# Interface chemistry of a minibinder for a Streptomyces DUF5753 protein

A phenylalanine projects from a strand of the target, a DUF5753 domain-containing protein from Streptomyces, in a site where nonpolar side chains are bordered by arginines. None of the binders described here was made or assayed, so all structures and outcomes are predictions.

Target sequence: MGLYGNHNIHGLLQTSEYARALFEMRRPSYSQDEVERVLAARMARQAVFERSPAPALSFVQEEVTLRRPIGGTMVLRRQLERLLDVGQLRNVEIQVMPANREDHAGMGGGVEVLKFEDGTAVGRSDGAFAGRPVSDPKQLRILELRSGMIRAQALAPRESLAFIEQLLGET

Starting minibinder, 63 residues: MKRRLVRIVFTFPDDDEDLEEELDFVMDFLLFLMSIAKKLSARFYEEDGKLKAVIKAEFEDEE

Backbone model:
């Protein structure tokens, strides 16, 4: 499954502290009880990493999302450490789209594609099909092509993890 | 071995600013179901000018 986000770190990759900071930034504001409910839901879906068989997950993160200190510098550092940990999983690839890419397939918005075991899939992109999820094979092929181009233009997985390690080493 | 089948249909608002939140909820719900369902599929379609989703999930009962 190809997952690309260009505003924030993807919800499946978020630490609870990073996710809480995002929910507390929401306007109109959540009540405290609402924050706890949406946070619990956000964390619960990460059990997908422990599923057997585990689905193949591919993430591409924009460099700017790795530098924006949502929740503060220490929250961001622990979030980057989480990316390194998840990136070690055999079913997970994490890639970084560097800020110096002037023209890449992701410039048209985020792309998510979920593939199911029966061969069907669901795709969604902010920049295509009026932002509506699609299941039609022709439309899915367009989103899968875009997802593949995004992955081809990003840093390779090994280089991406090294980049994240470099960020953690910066003072 | 026993299986439980669940079928859920969502109907989305046509032009509401809440549409994006409801779509985000359903995509997140699909990710959650992927973590616990034995089999999962979903399809988005349009019927009578309204966006709809059908979700089919299969869960395995304990023996």
């Amino acid at each position: 499954m190809g997952l690309y986000g260009n505003h924030n770190i993807h919800g499946l990759l978020q630490t609870s502290e990073y996710a809480r900071a995002l929910f507390e930034m929401r306007r109109p504001s959540y009540s405290q009880d609402e924050v706890e409910r949406v946070l619990a839901a956000r964390m619960a879906r990460q059990a997908v990493f422990e599923r057997s068989p585990a689905p193949a997950l591919s993430f591409v993160q924009e460099e700017v999302t790795l530098r924006r200190p949502i929740g503060g510098t220490m929250v961001l550092r622990r979030q980057l450490e989480r990316l390194l940990d998840v990136g070690q999983l055999r079913n997970v690839e994490i890639q970084v789209m560097p800020a110096n890419r002037e023209d890449h397939a992701g410039m048209g918005g985020g792309v998510e594609v979920l593939k199911f075991e029966d061969g069907t899939a669901v795709g969604r992109s902010d920049g295509a099909f009026a932002g509506r999820p699609v299941s039609d094979p022709k439309q899915l092929r367009i989103l899968e092509l875009r997802s593949g181009m995004i992955r081809a233009q990003a840093l390779a997985p090994r280089e991406s993890l090294a980049f994240i390690e470099q960020l953690l080493g910066e003072t | 071995m026993k299986r439980r089948l669940v079928r859920i249909v969502f109907t989305f608002p046509d032009d509401d600013e809440d549409l994006e939140e409801e779509l985000d909820f359903v995509m997140d719900f699909l990710l959650f179901l992927m973590s616990i369902a034995k089999k999962l599929s979903a399809r988005f379609y349009e019927e009578d000018g309204k966006l709809k989703a059908v979700i089919k999930a299969e869960f395995e009962d304990e023996e």

The starting binder met the site mainly through its first helix and second strand, the latter lying against that phenylalanine, target Phe116. A script chose the substitutions, and each candidate was built from and compared with the incumbent, the best design so far.

## Candidate 1

Against the incumbent, Leu40 to Val likely tied on predicted binding. Leucine, on the binder's second strand, had rested against target Phe116, whereas the shorter valine only grazed the ring. Close packing here therefore seemed dispensable. The starting design stayed.

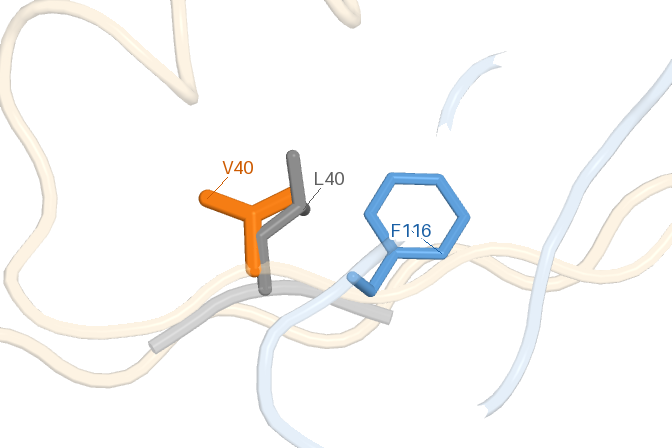
Binder Leu40 to Val beside target Phe116, with the old side chain gray, the new one orange and the target blue. Throughout, dashed lines are the polar contacts of just the one model drawn; the text follows the consensus of the predictions, so the two can differ.

## Candidate 2

The variant with Glu21 to Lys, Leu31 to Gln and Ala42 to Met was predicted to bind more weakly and was dropped. The original residues had supplied, respectively, a salt bridge to target Arg26, packing with Leu12 and Leu114, and contact with Phe116. The variant could not be placed reliably. Charge reversal or a polar amide among leucines might have hurt, but neither was isolated.

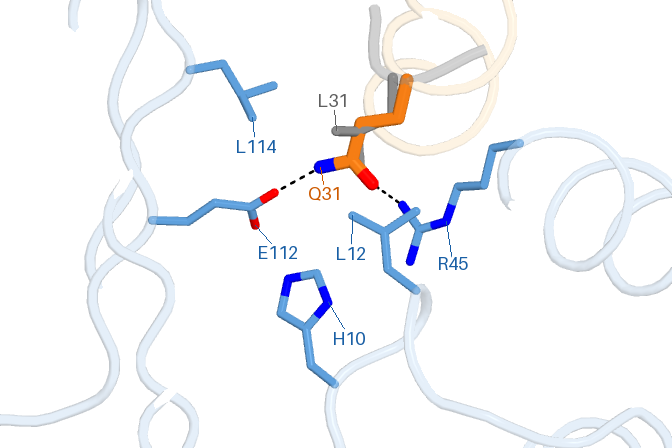
Binder Leu31 to Gln, with target Leu12, Arg45 and Leu114.

## Candidate 3

With Asp28 to Glu and Ser35 to Lys, computed binding deteriorated, so the incumbent remained. On the binder helix, Asp28 had paired with target Arg45, and Ser35 had sat against target Ala47 and Val48. No dependable arrangement emerged for the variant. A long, positive lysine may have fitted poorly beside those small nonpolar residues.

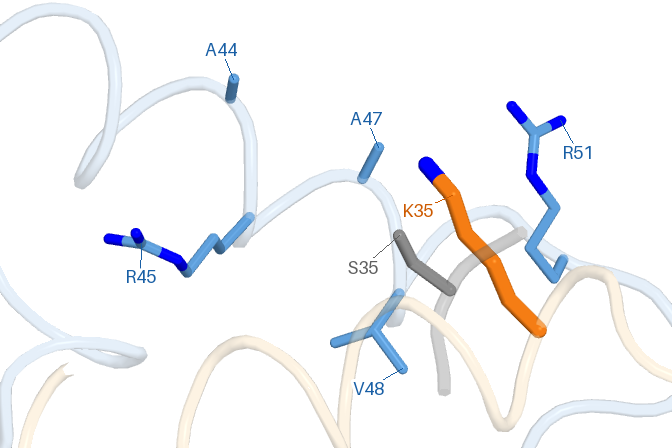
Binder Ser35 to Lys, with target Ala47, Val48 and Arg51.

## Candidate 4

In the Met1 to Gly variant, predicted recognition of the target was intact. The binder's terminal methionine had made no lasting target contact, consistent with a neutral result, although the variant's placement was uncertain. The substitution was not kept.

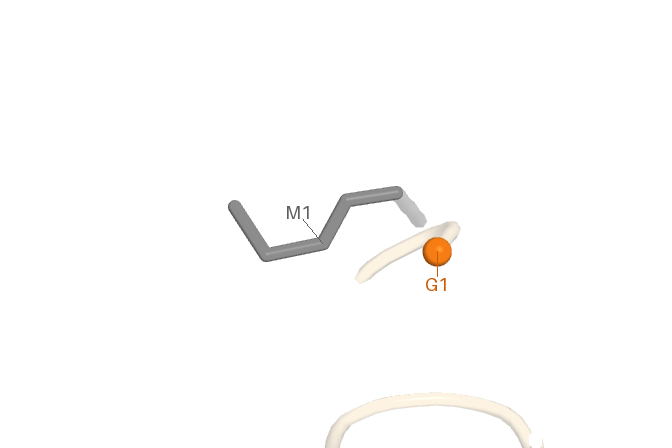
Binder Met1 to Gly, with no target residue near enough to draw.

## Candidate 5

Leu23 to Tyr, Ser41 to Phe and Phe44 to Met gave modelled binding indistinguishable from the incumbent's. Tyr23 kept target Pro133, added Arg124 and hydrogen-bonded to Glu112. Phe41 lay against target Asp118 and Thr120 instead of Phe116, while Met44 preserved the old contacts and added target Val134.

However, binder Asp24 lost its salt bridge to target Arg124, and binder Met27 lost touch with Val122 and Arg124. Gains and losses may have cancelled, and nothing was carried forward.

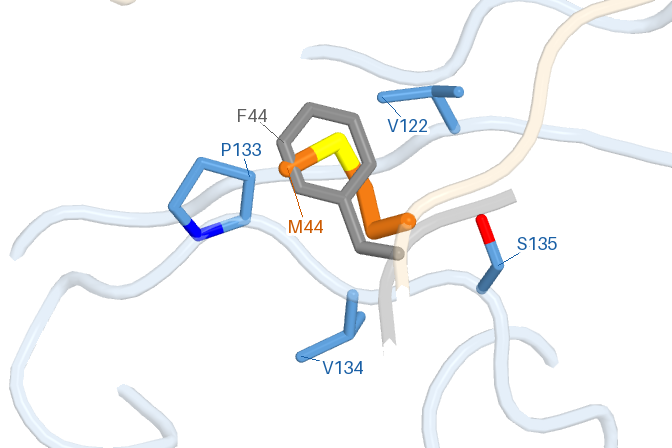
Binder Phe44 to Met, with target Val122, Pro133, Val134 and Ser135.

## Candidate 6

Glu21 to Asp and Asp24 to Lys were expected to leave binding unchanged. These helix positions gave up salt bridges to target Arg26 and Arg124, and neither replacement found a stable partner. Such ion pairs may have contributed little, as is common where water competes for the charges. The incumbent stood.

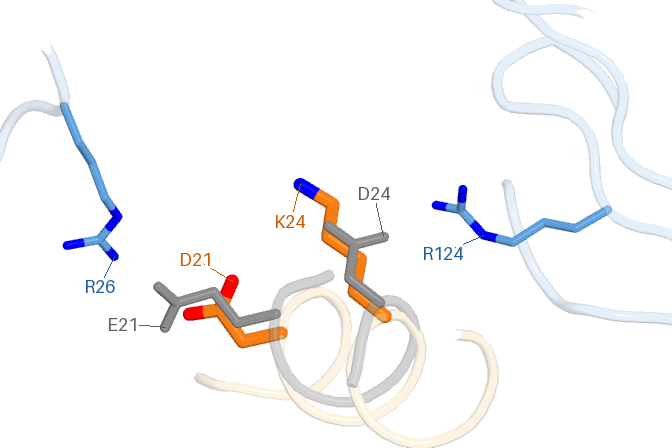
Binder Glu21 to Asp and Asp24 to Lys, with target Arg26 and Arg124.

## Candidate 7

Leu30 to Trp, Ala42 to Glu and Phe44 to Tyr likely lost to the incumbent on predicted binding and were discarded. The original side chains had covered target Leu114, Phe116, Val122 and Pro133. Extra bulk or polarity may have been unwelcome on that nonpolar surface, but the variant's position was too uncertain to show a cause.

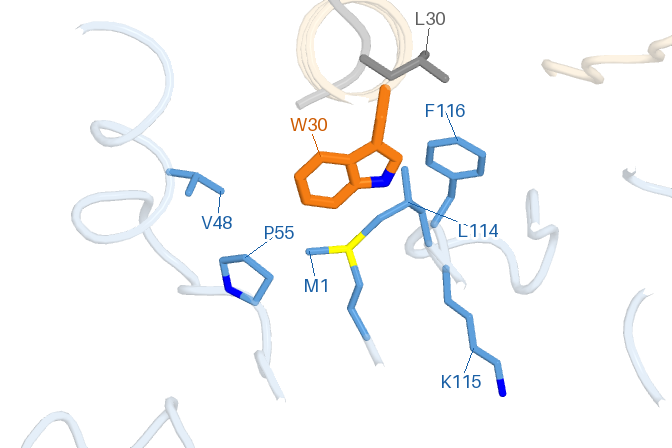
Binder Leu30 to Trp, with target Pro55, Leu114 and Phe116.

## Candidate 8

The variant with Phe25 to Gly and Arg43 to Lys was computed to bind about the same as the incumbent. Neither residue at helix position 25 engaged the target consistently, and lysine at strand position 43 touched target Ser135 just as arginine had. The interface seemed little altered, and the incumbent stayed.

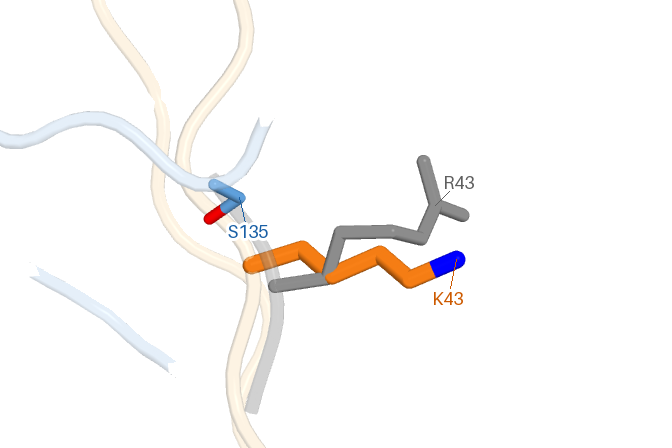
Binder Arg43 to Lys beside target Ser135.

## Candidate 9

For Asp28 to Glu, Ala42 to Arg and Phe44 to Ile, predicted binding deteriorated, and the set was rejected. Their predecessors had met target Arg45, Phe116 and the patch around Val122, respectively; the new contacts could not be established. Every candidate that enlarged binder Ala42 had fared worse, suggesting limited room beside target Phe116, though other substitutions always came along.

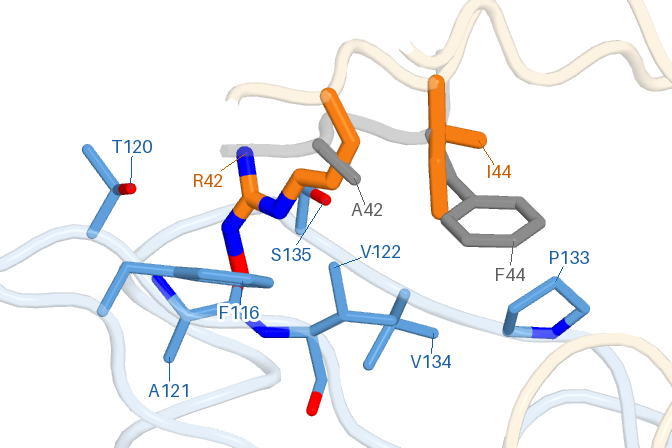
Binder Ala42 to Arg and Phe44 to Ile, with target Phe116, Val122 and Pro133.

## Candidate 10

In the Met27 to Phe variant, predicted recognition of the target was better. Methionine had reached from the binder helix to target Leu114, Val122 and Arg124. Phenylalanine retained these and added Gly123 and Pro133, probably because a broad, rigid ring covered the strand surface more fully.

Elsewhere, binder Glu46 gained a salt bridge to target Arg132, while binder Glu20 came near the like-charged target Asp126. This candidate became the incumbent.

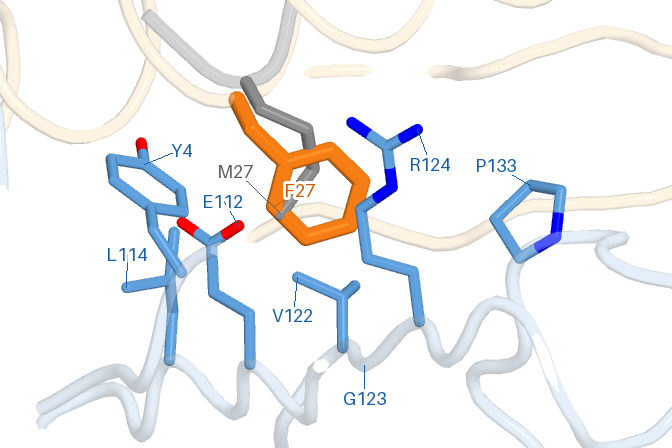
Binder Met27 to Phe, with target Leu114, Val122, Gly123, Arg124 and Pro133.

## Candidate 11

When Asp28 to Glu with Ser41 to Asn was set against the incumbent, modelled binding was superior. Glu28 maintained the packing and salt bridge with target Arg45. Ser41 had only brushed the target, whereas Asn41 leaned on Phe116 and hydrogen-bonded to Asp118. Binder Ile36 also met target Arg51, although backbone hydrogen bonds to that arginine disappeared.

The amide's longer reach may have helped, but neither substitution was tested alone. Both were carried forward.

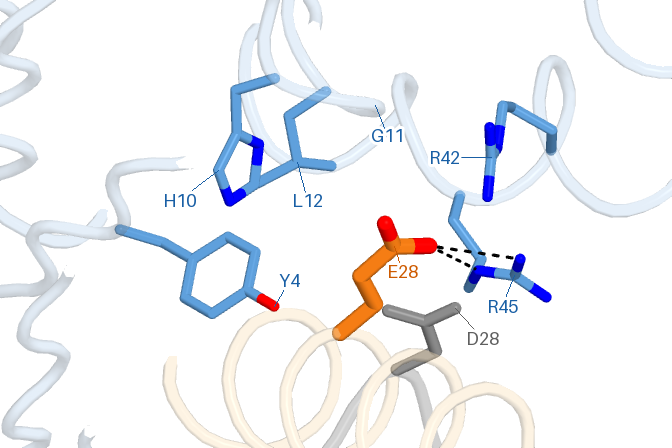
Binder Asp28 to Glu, with target Gly11, Leu12, Arg42 and Arg45.

## Candidate 12

Leu31 to Ile was predicted to strengthen binding greatly. In the incumbent, this helix leucine had touched target Leu57 and Leu114; isoleucine reached Leu3 and Leu12 as well. Because the two side chains are the same size, branching nearer the backbone probably gave a better fit to the leucine cluster.

Binder Asp18 also gained a salt bridge to target Arg26, and binder Glu28 settled against target Gly11. The substitution was adopted.

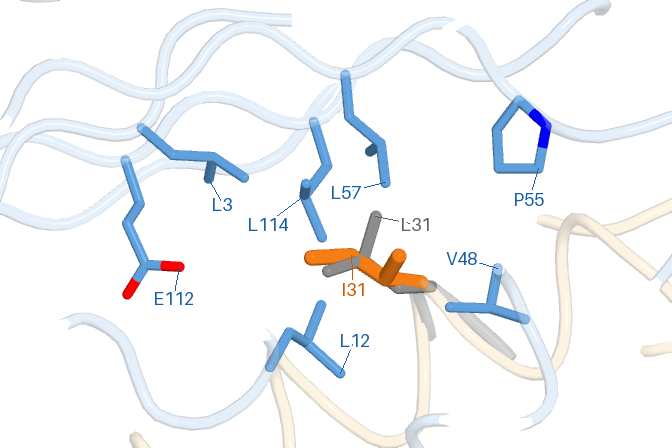
Binder Leu31 to Ile, with target Leu3, Leu12, Leu57 and Leu114.

## Candidate 13

Against the incumbent, Asp24 to Thr likely tied on computed binding. A hydrogen bond replaced this helix position's salt bridge to target Arg124, and binder Glu20 paired with the arginine instead, perhaps compensating. As in candidate 6, an acid at position 24 appeared optional. The incumbent was retained.

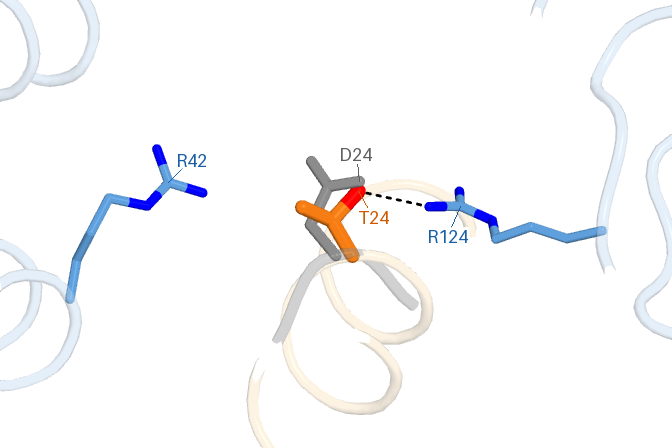
Binder Asp24 to Thr, with target Arg42 and Arg124.

## Candidate 14

The variant with Glu17 to Gln, Glu20 to Gln and Asp61 to Val was predicted to bind more tightly. On the binder helix, Glu17 had only skimmed target Arg27, whereas Gln17 hydrogen-bonded to its backbone. Glu20 had sat near the negative target Asp126, while neutral Gln20 hydrogen-bonded to target Arg124 and the backbone of Gly131.

Binder position 61, on the third strand, had no persistent target contact in either form. Trading repulsion for hydrogen bonds plausibly helped, but the gain belonged to the whole set, which entered the incumbent.

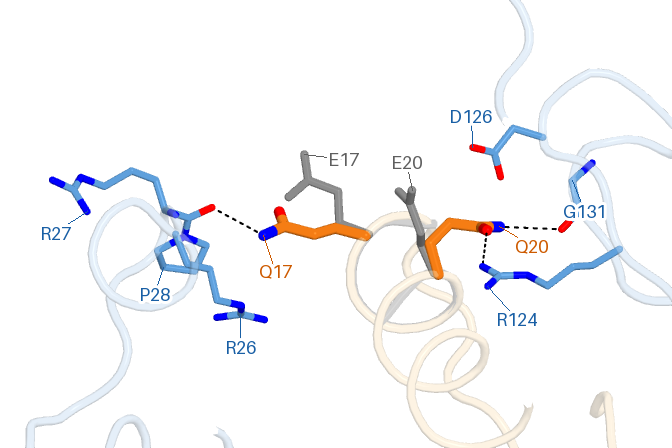
Binder Glu20 to Gln and Glu17 to Gln, with target Arg27, Arg124, Asp126 and Gly131.

## Candidate 15

With Phe27 to Tyr, Leu40 to Phe and Leu51 to Ile, predicted binding deteriorated sharply. Tyr27 hydrogen-bonded to target Glu112 but lost Gly123, Phe40 still met target Phe116, and Ile51 kept target Arg132 but lost Pro133.

The binder shifted, breaking polar links made by its Gln17, Asp18 and Gln20. Added bulk or altered branching may have displaced it, though no single substitution could be blamed. None was kept.

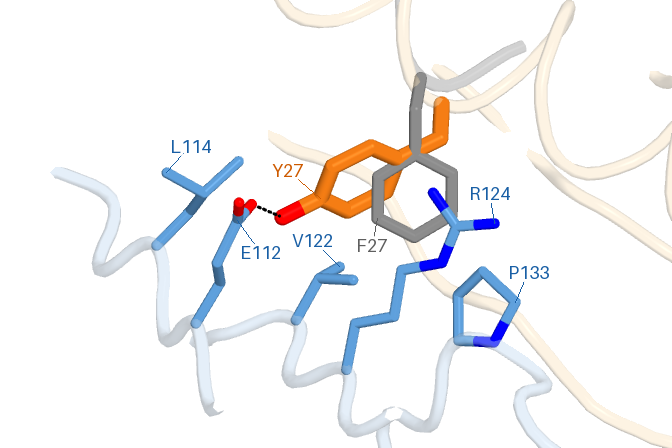
Binder Phe27 to Tyr, with the old binder overlaid on the new pose beside target Glu112, Leu114 and Arg124.

## Candidate 16

In the variant with Phe32 to Asp and Phe44 to Trp, modelled recognition was far poorer. On the binder helix, Phe32 had covered target Ala47 and Val48; aspartate kept Val48 and formed a salt bridge with Arg51. Trp44 retained the strand's contacts and added hydrogen bonds to the target backbone at Gly123 and Val134.

These contacts did not explain so large a loss. Removing nonpolar cover or stripping water from the new polar groups might have been costly. The incumbent remained.

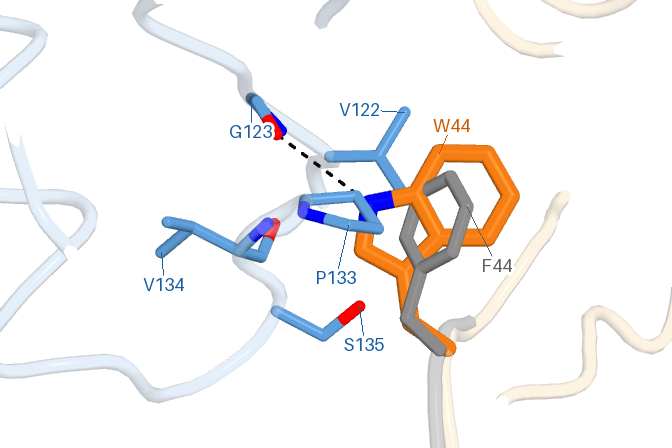
Binder Phe44 to Trp, with target Val122, Gly123, Pro133, Val134 and Ser135.

## The resulting design

Candidate 14 was the best overall, with predicted binding far better than the starting design's. It carried Glu17 to Gln, Glu20 to Gln, Met27 to Phe, Asp28 to Glu, Leu31 to Ile, Ser41 to Asn and Asp61 to Val.

Final sequence: MKRRLVRIVFTFPDDDQDLQEELDFVFEFLIFLMSIAKKLNARFYEEDGKLKAVIKAEFEVEE

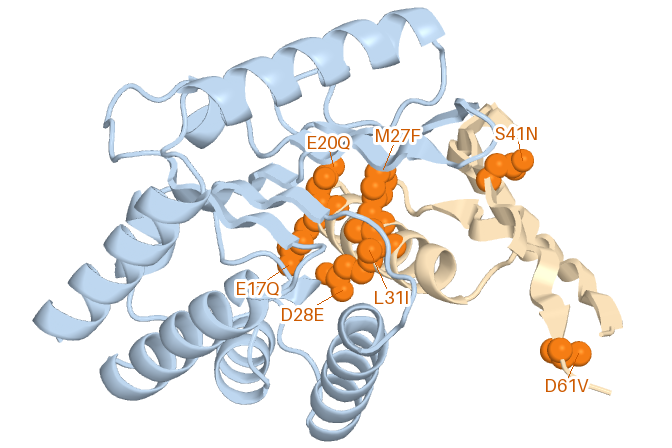
The final complex, with the target pale blue, the binder pale orange and side chains that differ from the start as orange spheres.

## What this target wants from a binder

The predictions favored well-fitted nonpolar side chains along the binder helix. The clearest evidence came from single substitutions: isoleucine at 31 in the target's leucine cluster, and phenylalanine at 27 across target Leu114, Val122 and Arg124. Binder Phe32 against target Ala47 and Val48, Ala42 against Phe116, and Phe44 against Val122 and Pro133 extended the packing, though their individual worth was not isolated.

Around this core, the favored combinations put glutamines at binder positions 17 and 20, glutamate at 28 facing target Arg42 and Arg45, and asparagine at 41 beside target Asp118. Binder position 24 tolerated threonine, and position 40 valine.

On the less certain evidence of combined substitutions, the predictions disfavored polar or charged groups at binder positions 31 and 32, and larger side chains at 30, 35 and 42. They also cautioned against replacing the binder's Phe27 or Phe44 with hydrogen-bonding aromatics, since extra hydrogen bonds did not reliably mean better predicted binding.